# Fitting a minibinder to the strand edge of a polyketide cyclase/dehydrase

This site on a polyketide cyclase/dehydrase from Natrialbaceae posed a mixed chemical problem. An exposed strand offered backbone hydrogen bonds and arginine side chains, while the helix beside it presented nonpolar groups followed by acidic ones. A binder had to accommodate all of them within a small area.

Target sequence: MIAAAPDDAWEVLVDTTRWPTWSPVIFGVDATDRYVRTGTSGRVRAPGVWLPFTVTDCRERSWTWRVAELPGATHRVDELGTGRCRVVFELPPASVGAAPVCLEALERIDAVLEDSEST

Starting minibinder, 93 residues: DIEYELKLYKFTKDGDDYTLKAVVDKDGKVTLKAVDEDGDDVTSDFEEVKYDGKNDTPFGIIELENGKEIHILAVRDKDTGNPSLILELDLDN

A model of the two together, with the target as the first chain:
């Protein structure tokens, strides 16, 4: 199970149906693909509004999007060896104001993955 | 020239508390600053680092209740000169 930790983290990030479980501001997702790939597009339901998005790049354990026509975060998983991994959110300058949301999201991702490990 | 400031979050480094803020001017240009508990601008005490994923000195650290840490790195976007943030969480046993 520890050797699969990078894949477990990646599955949480790439599965659009799981975004509401770790994002404090996403309550629903309409997307062209369940699993993110380059060109996946749609909209996310935020408090009071639907926001359009497009996944601009998806490669091995990394994906980047634009939200509401602004550059959005890159979501990445790095393997650290020995069943360890690192979840990374890179915020471009236009999105640094989302840092509190992304920090909460990282805490929730940790909680989701801990629950999977302990069960 | 300053339009507004956003409090992004509080963090600790070497046992001291700081607040990271985004300063936005009227053109939408964003700069980051760190203030200490006294409200003094201490941004110059934090280094810009070249991000390589393992050896960077974090700009700040948030400690979660379970003892894990989120590391915050600030790097300058070479195209705009504006800072980007990199938020890292290591998942261990």
């Amino acid at each position: 199970m520890i050797a699969a930790a990078p894949d477990d983290a990646w599955e949480v990030l790439v599965d659009t149906t799981r975004w509401p479980t770790w994002s404090p501001v996403i309550f629903g997702v309409d997307a062209t693909d369940r699993y993110v790939r380059t060109g996946t597009s749609g909209r996310v339901r935020a408090p009071g509004v639907w926001l359009p998005f497009t996944v601009t790049d998806c490669r091995e354990r990394s994906w980047t999007w634009r939200v509401a026509e602004l550059p959005g975060a890159t979501h990445r998983v790095d393997e650290l060896g020995t069943g360890r991994c690192r979840v990374v959110f890179e915020l471009p300058p236009a999105s640094v104001g989302a840092a509190p949301v992304c920090l909460e999201a990282l805490e929730r991702i940790d909680a989701v993955l801990e629950d999977s490990e302990s069960t | 020239d300053i339009e507004y400031e956003l409090k992004l979050y509080k963090f600790t480094k070497d046992g001291d508390d700081y607040t990271l803020k985004a300063v936005v001017d009227k053109d939408g240009k964003v700069t980051l600053k760190a203030v200490d508990e006294d409200g003094d601008d201490v941004t110059s005490d934090f280094e810009e680092v070249k991000y390589d994923g393992k050896n960077d000195t974090p700009f700040g650290i948030i400690e979660l209740e379970n003892g894990k840490e989120i590391h915050i790195l600030a790097v300058r976007d070479k195209d705009t000169g504006n800072p980007s943030l990199i938020l890292e969480l290591d998942l261990d046993n």

All structures, and all judgments of whether binding rose, fell or held, came from computation rather than measurement. Each round ranked a variant against the parent, meaning the best design up to that point. Replacements always refer to the binder.

## Round 1: K54E + L64E

Binder Leu64 rested against target Glu107, whereas binder Lys54 had no lasting contact. With both changed to glutamate, the variant was expected to bind about as well as the parent and was not kept. Position 54 stayed uninvolved, and binder Glu64 still touched target Glu107, close to its negative charge and that of Asp110. The contacts did not explain why this was tolerated.

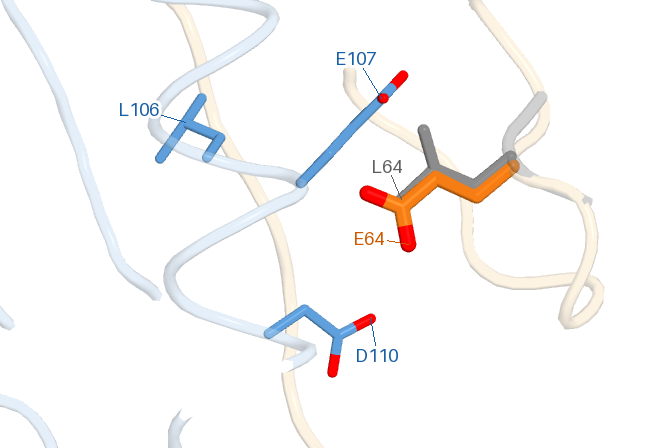
L64E beside target Leu106, Glu107 and Asp110, with the old side chain gray, the new one orange and target residues blue. Each close-up shows one of several predicted models, with close polar atoms joined by dashes; the text goes by what most predictions agree on, which may be fewer bonds.

## Round 2: N66Y + T80I

In the binder's loops, Asn66 hydrogen-bonded to target Asp110 and Glu114, and binder Thr80 had no regular partner. The variant was expected to be a far weaker binder and was dropped. It could not be placed reliably on the target. A bulky ring may have disrupted the loop's fit, although the replacement at 80 could also have been responsible.

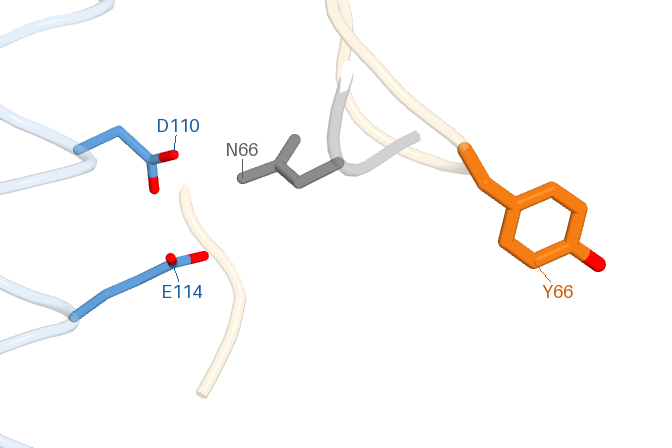
N66Y laid onto the parent's pose, with target Asp110 and Glu114.

## Round 3: N66D + L87A

Binder Asn66 became an acid, and binder Leu87, which lay against target Cys102 and Leu103, was shortened. Predicted binding was essentially unchanged, so the parent stayed. Binder Asp66 faced the like charges of target Asp110 and Glu114, and binder Ala87 retained only its backbone bond to target Phe89. Both changes looked unfavorable, leaving the result unexplained.

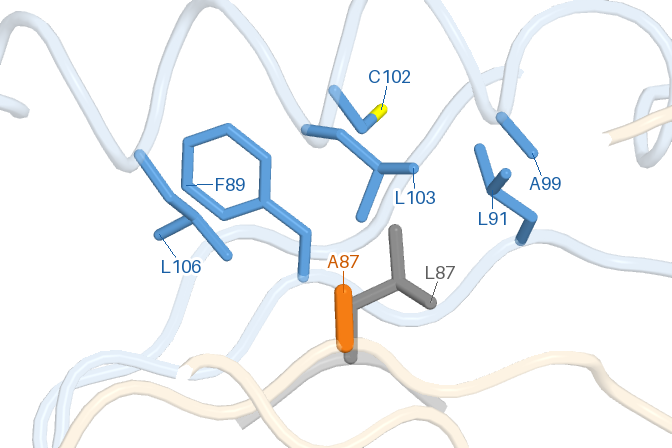
L87A with target Phe89, Cys102, Leu103 and Leu106.

## Round 4: G53D + E88A

Binder Glu88 touched target Val88 and formed a salt bridge with target Arg86; binder Gly53 made no steady contact. The variant was expected to be neither a stronger nor a weaker binder and was set aside. Binder Ala88 still met target Arg86, and position 53 remained free, suggesting that the salt bridge was dispensable.

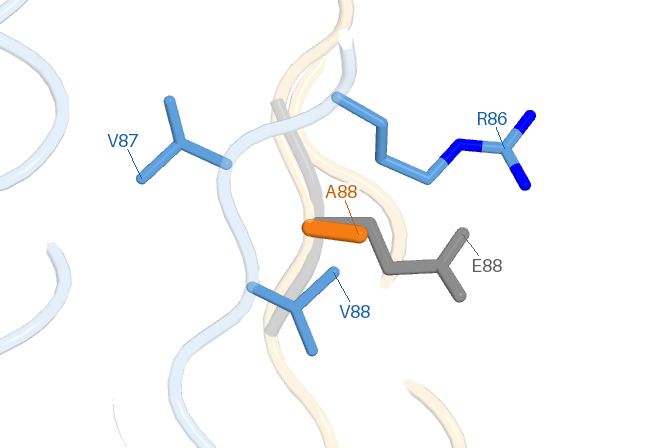
E88A beside target Arg86, Val87 and Val88.

## Round 5: P83S + E88L

Binder Glu88, the partner of target Arg86 and Val88, now became leucine. Binder Pro83, which grazed target Pro93 and Val96, became serine. This variant was expected to be a stronger binder and became the parent.

Binder Leu88 lay against both of the glutamate's partners, while Ser83 remained peripheral. Binder Tyr51 gained a hydrogen bond to target Arg86, binder Ser84 met target Pro92, and binder Val30 shifted from target Val96 to Pro93. Leucine may have suited the valine and the arginine's hydrocarbon stem, or removing proline may have relaxed the strand; the two effects were not separated.

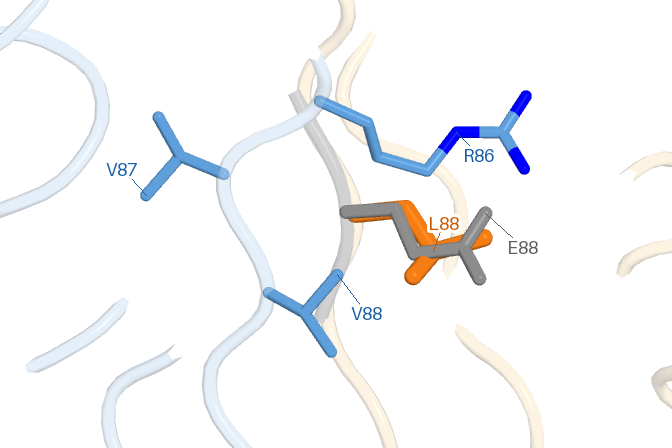
E88L beside target Arg86, Val87 and Val88.

## Round 6: K7D + Y9I

On the binder's first strand, Lys7 had no lasting contact and Tyr9 touched target Ala99 and Leu103. A stronger binder was expected from this pair, and both replacements were carried forward.

Binder Ile9 kept those partners and added target Pro100, while binder Asp7 stayed out of contact. Elsewhere, binder Asp56 formed a salt bridge with target Arg86, and binder Leu87 reached target Ala99. The compact, strand-favoring isoleucine plausibly fitted the nonpolar helix better, though the charge reversal may have contributed.

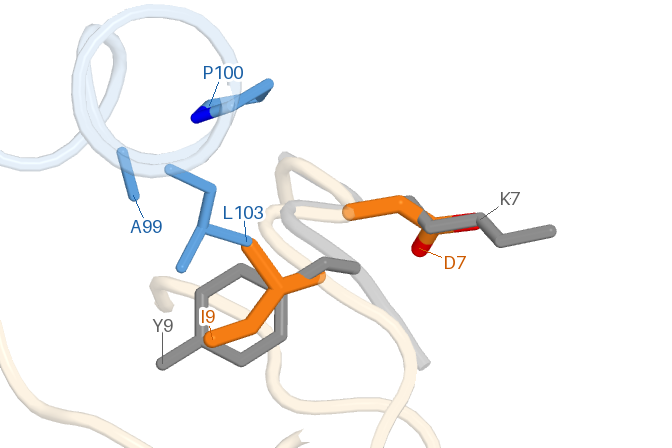
Y9I and K7D with target Ala99, Pro100 and Leu103.

## Round 7: V30M + L85E

Binder Val30 touched target Pro93, and binder Leu85 met target Leu91 through both backbone and side chain. The variant was expected to be a weaker binder and was discarded. Binder Met30 added target Val96, but binder Glu85 kept only the backbone bond. Binder Ile9 and Leu87 also lost target Leu103 and Ala99, respectively. Placing a charge in nonpolar surroundings was the likelier cause, although it was not tested alone.

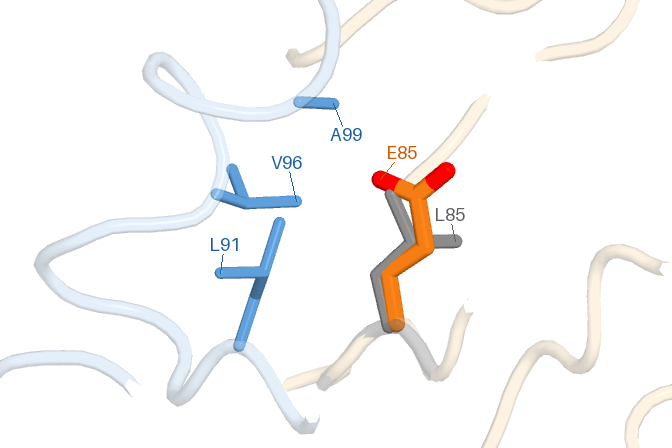
L85E with target Leu91, Val96 and Ala99.

## Round 8: D56Y + D92E

Binder Asp56 and Asp92 formed salt bridges with target Arg86 and Arg84, respectively. Replacing them gave what was expected to be a stronger binder, which became the parent.

Both bridges disappeared: binder Tyr56 had no steady contact, and binder Glu92 only brushed target Arg84. The contacts did not account for the gain. Tyrosine generally suits a strand better than aspartate, so an effect on the binder's own fold was one possibility.

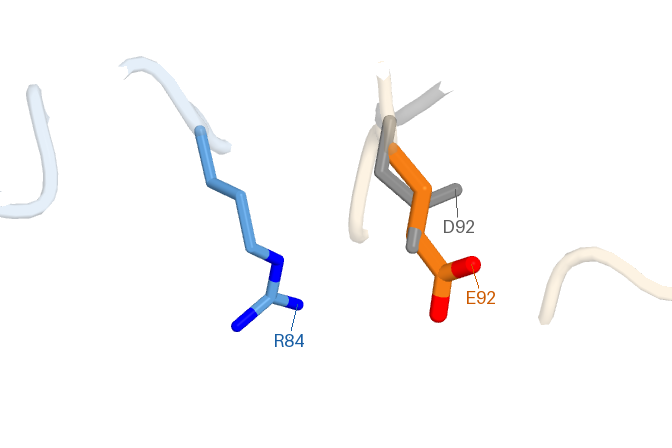
D92E beside target Arg84.

## Round 9: A22I + L89I

Binder Ala22 scarcely reached target Val96, while binder Leu89 lay against target Leu106 and Asp110. With isoleucine at both positions, expected binding held level and the parent was retained. Binder Ile22 settled against target Val96, and binder Leu8 gained helix contacts, but Ile89 lost target Asp110. The gains and the loss may have offset each other.

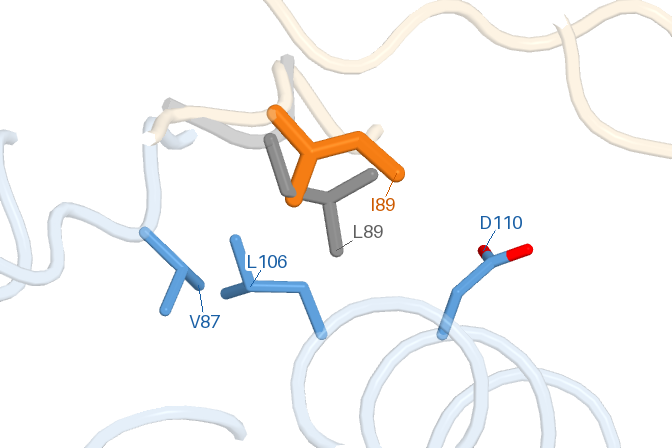
L89I with target Val87, Leu106 and Asp110.

## Round 10: L87M + L91Y

Binder Leu87 touched target Cys102 and Leu103, and binder Leu91 paired with target Cys85. The variant was expected to be a comparable binder and was not adopted.

Binder Met87 added target Ala99. Binder Tyr91 reached target Ala5, Leu113 and Glu114, hydrogen-bonding to Glu117 and the Leu113 backbone. However, binder Asn66, Ile70 and Leu89 lost contacts along the helix, which perhaps cancelled any benefit.

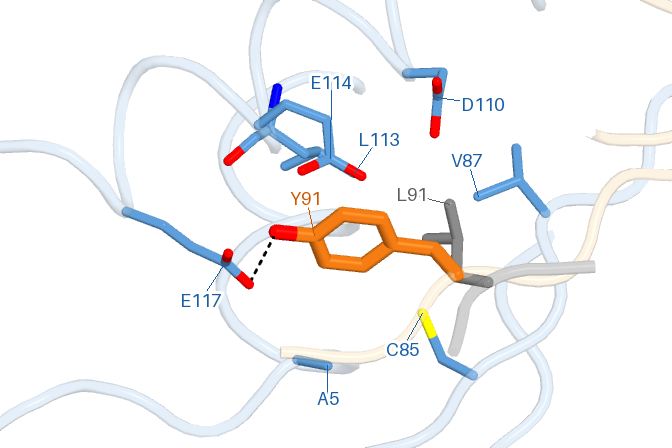
L91Y with target Ala5, Cys85, Leu113, Glu114 and Glu117.

## Round 11: N66R + N82M

Binder Asn66 bonded to target Asp110 and Glu114, and binder Asn82 leaned on target Pro93. No real change in binding was predicted, and the parent stood. Binder Met82 kept the proline contact, while binder Arg66 touched target Glu114 and formed a salt bridge with target Asp115. That bridge may simply have substituted for the lost hydrogen bonds.

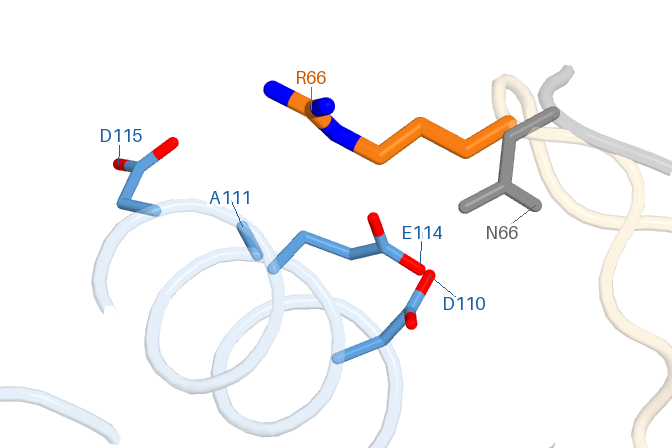
N66R with target Asp110, Glu114 and Asp115.

## Round 12: I9W + L85W

Tryptophan replaced both binder Ile9, which touched target Ala99 and Pro100, and binder Leu85, which touched target Leu91. A much weaker binder was expected, and neither replacement was kept.

Binder Trp9 retained only target Ala99, whereas binder Trp85 spread over target Leu91, Ser95, Val96 and Ala99. Binder Leu8 lost target Val96, and binder Leu87 moved off target Leu103. Two large rings probably crowded the same end of the helix and displaced their neighbors.

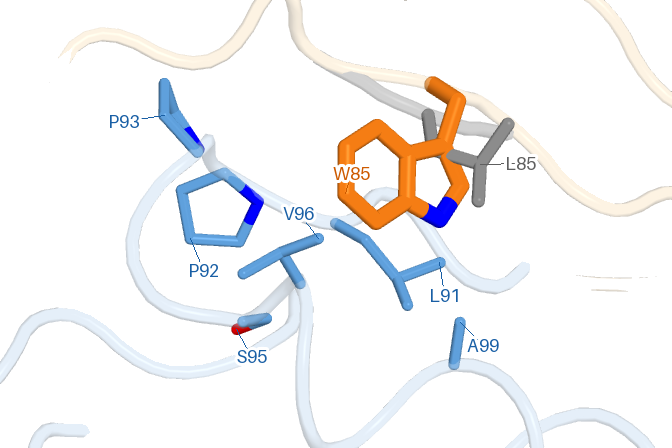
L85W with target Leu91, Ser95, Val96 and Ala99.

## Round 13: L85P + L87I

Binder Leu85 rested on target Leu91, and binder Leu87 on target Cys102 and Leu103. The variant was expected to bind much like the parent, which remained in place. Both positions kept their backbone bonds; binder Pro85 added target Val96, and binder Ile87 switched to target Ala99 and Leu106. Proline lacks an amide hydrogen, so it presumably bonded through its carbonyl while its ring supplied nonpolar contact.

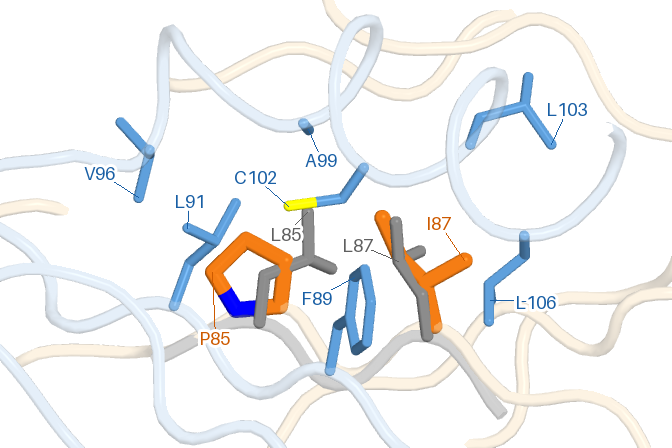
L87I and L85P with target Phe89, Leu91, Val96, Ala99 and Leu106.

## Round 14: S83Y + S84W

Binder Ser83 and Ser84 only skimmed the target around Pro93. Making both aromatic left predicted binding about the same, and the parent was kept. Binder Tyr83 remained marginal, while Trp84 lay across target Leu91, Pro92 and Pro93. Covering this rim apparently added little.

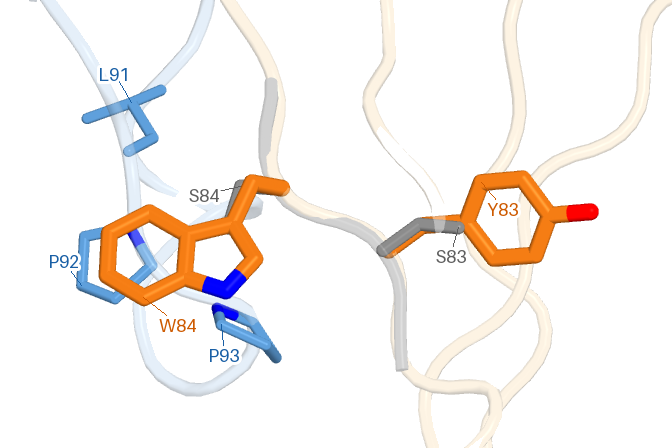
S84W and S83Y with target Leu91, Pro92 and Pro93.

## Round 15: N82E + L88P

Binder Asn82 contacted target Pro93, and binder Leu88 spanned target Arg86 and Val88. An equivalent binder was expected, so the pair was not carried forward. Binder Glu82 held its contact, but Pro88 lost target Val88. New contacts from binder Leu91 to target Val87 and Asp110 may have compensated.

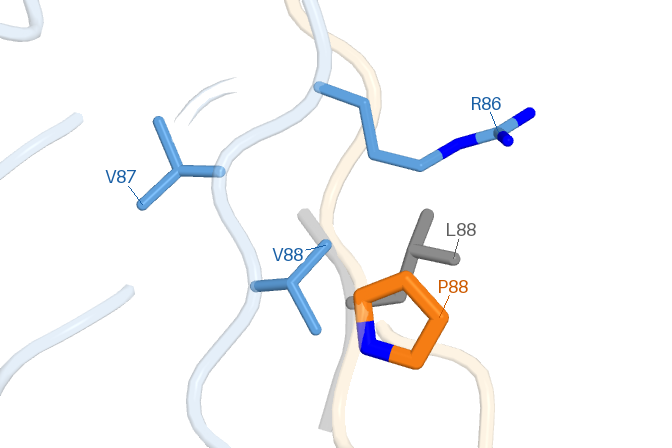
L88P beside target Arg86, Val87 and Val88.

## Round 16: L87V + N93F

Binder Leu87 sat against target Cys102 and Leu103, while the binder's terminal Asn93 lightly touched target Met1 and Thr82 through Arg84. Expected binding was again similar, leaving the parent unchanged. Binder Val87 met target Leu103 and Leu106. Binder Phe93 lay against target Ala5, Pro6 and Arg84 and gained a backbone bond to target Gly83. Ordering a loose terminus may have cost as much as it returned.

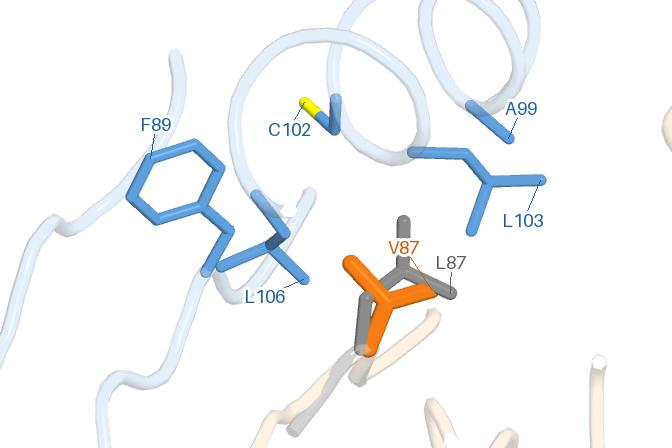
L87V with target Phe89, Cys102, Leu103 and Leu106.

## Round 17: N66H + D90M

Binder Asn66 hydrogen-bonded to target Asp110 and Glu114, and binder Asp90 formed a salt bridge with target Arg84. The variant was expected to match the parent in binding and was not retained. Binder His66 only grazed target Glu114, and binder Met90 lay along target Arg86. Neither original polar interaction appeared essential.

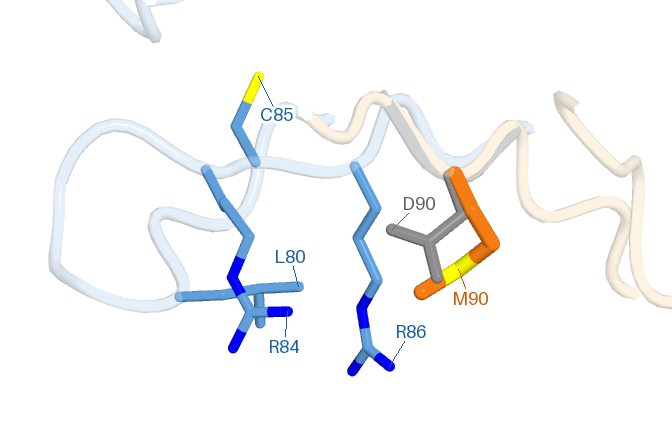
D90M with target Leu80, Arg84 and Arg86.

## Round 18: K68N + V75L

Binder Lys68 formed salt bridges with target Asp110 and Glu114; binder Val75 had no steady partner. Neither stronger nor weaker binding was expected, and the parent stayed. Binder Leu75 just reached target Glu90, while binder Asn68 hydrogen-bonded to target Asp110, suggesting that a neutral donor could stand in for the charge.

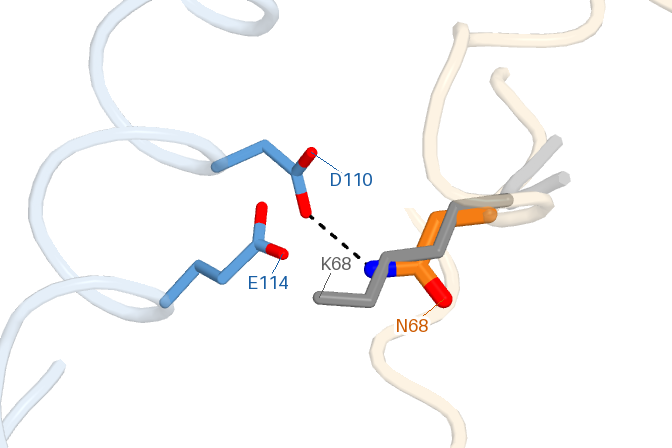
K68N beside target Asp110 and Glu114.

## The highest-ranked design

The variant from round 8 ranked best, carrying K7D + Y9I + D56Y + P83S + E88L + D92E. It was expected to be a far stronger binder than the starting design, and its interface was modelled with confidence.

Final sequence: DIEYELDLIKFTKDGDDYTLKAVVDKDGKVTLKAVDEDGDDVTSDFEEVKYDGKNYTPFGIIELENGKEIHILAVRDKDTGNSSLILLLDLEN

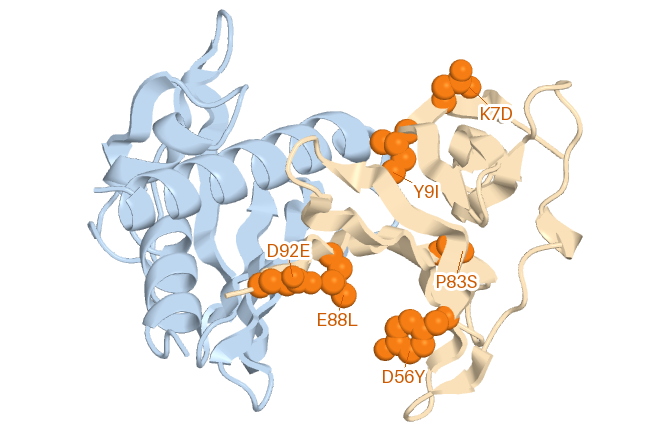
The whole final complex, with the target pale blue, the binder pale orange and side chains that differ from the start as orange spheres.

## What this target wants from a binder

The predictions favored a paired strand, with binder positions 85, 87, 89 and 91 bonded to the backbones of target Leu91, Phe89, Val87 and Cys85. Leucine served at each, although several other uncharged residues were tolerated, especially at 87. Binder Leu8, Ile9, Ile62 and Ile70 covered the target helix from Val96 to Leu106 with medium-sized aliphatic groups.

Isoleucine at binder position 9 and leucine at 88 belonged to favored pairs, as did Tyr56 with Glu92, but no replacement was assessed alone. Binder Asn66 and Lys68 supplied polar partners for target Asp110 and Glu114, though individual salt bridges and side-chain hydrogen bonds were often expendable.

The predictions disfavored variants with a charge at binder position 85, tryptophans at both 9 and 85, or Tyr66 together with Ile80. Extra contacts at the rim brought no clear gain. Overall, they favored intact strand pairing beside compact nonpolar side chains that fitted the helix without crowding it.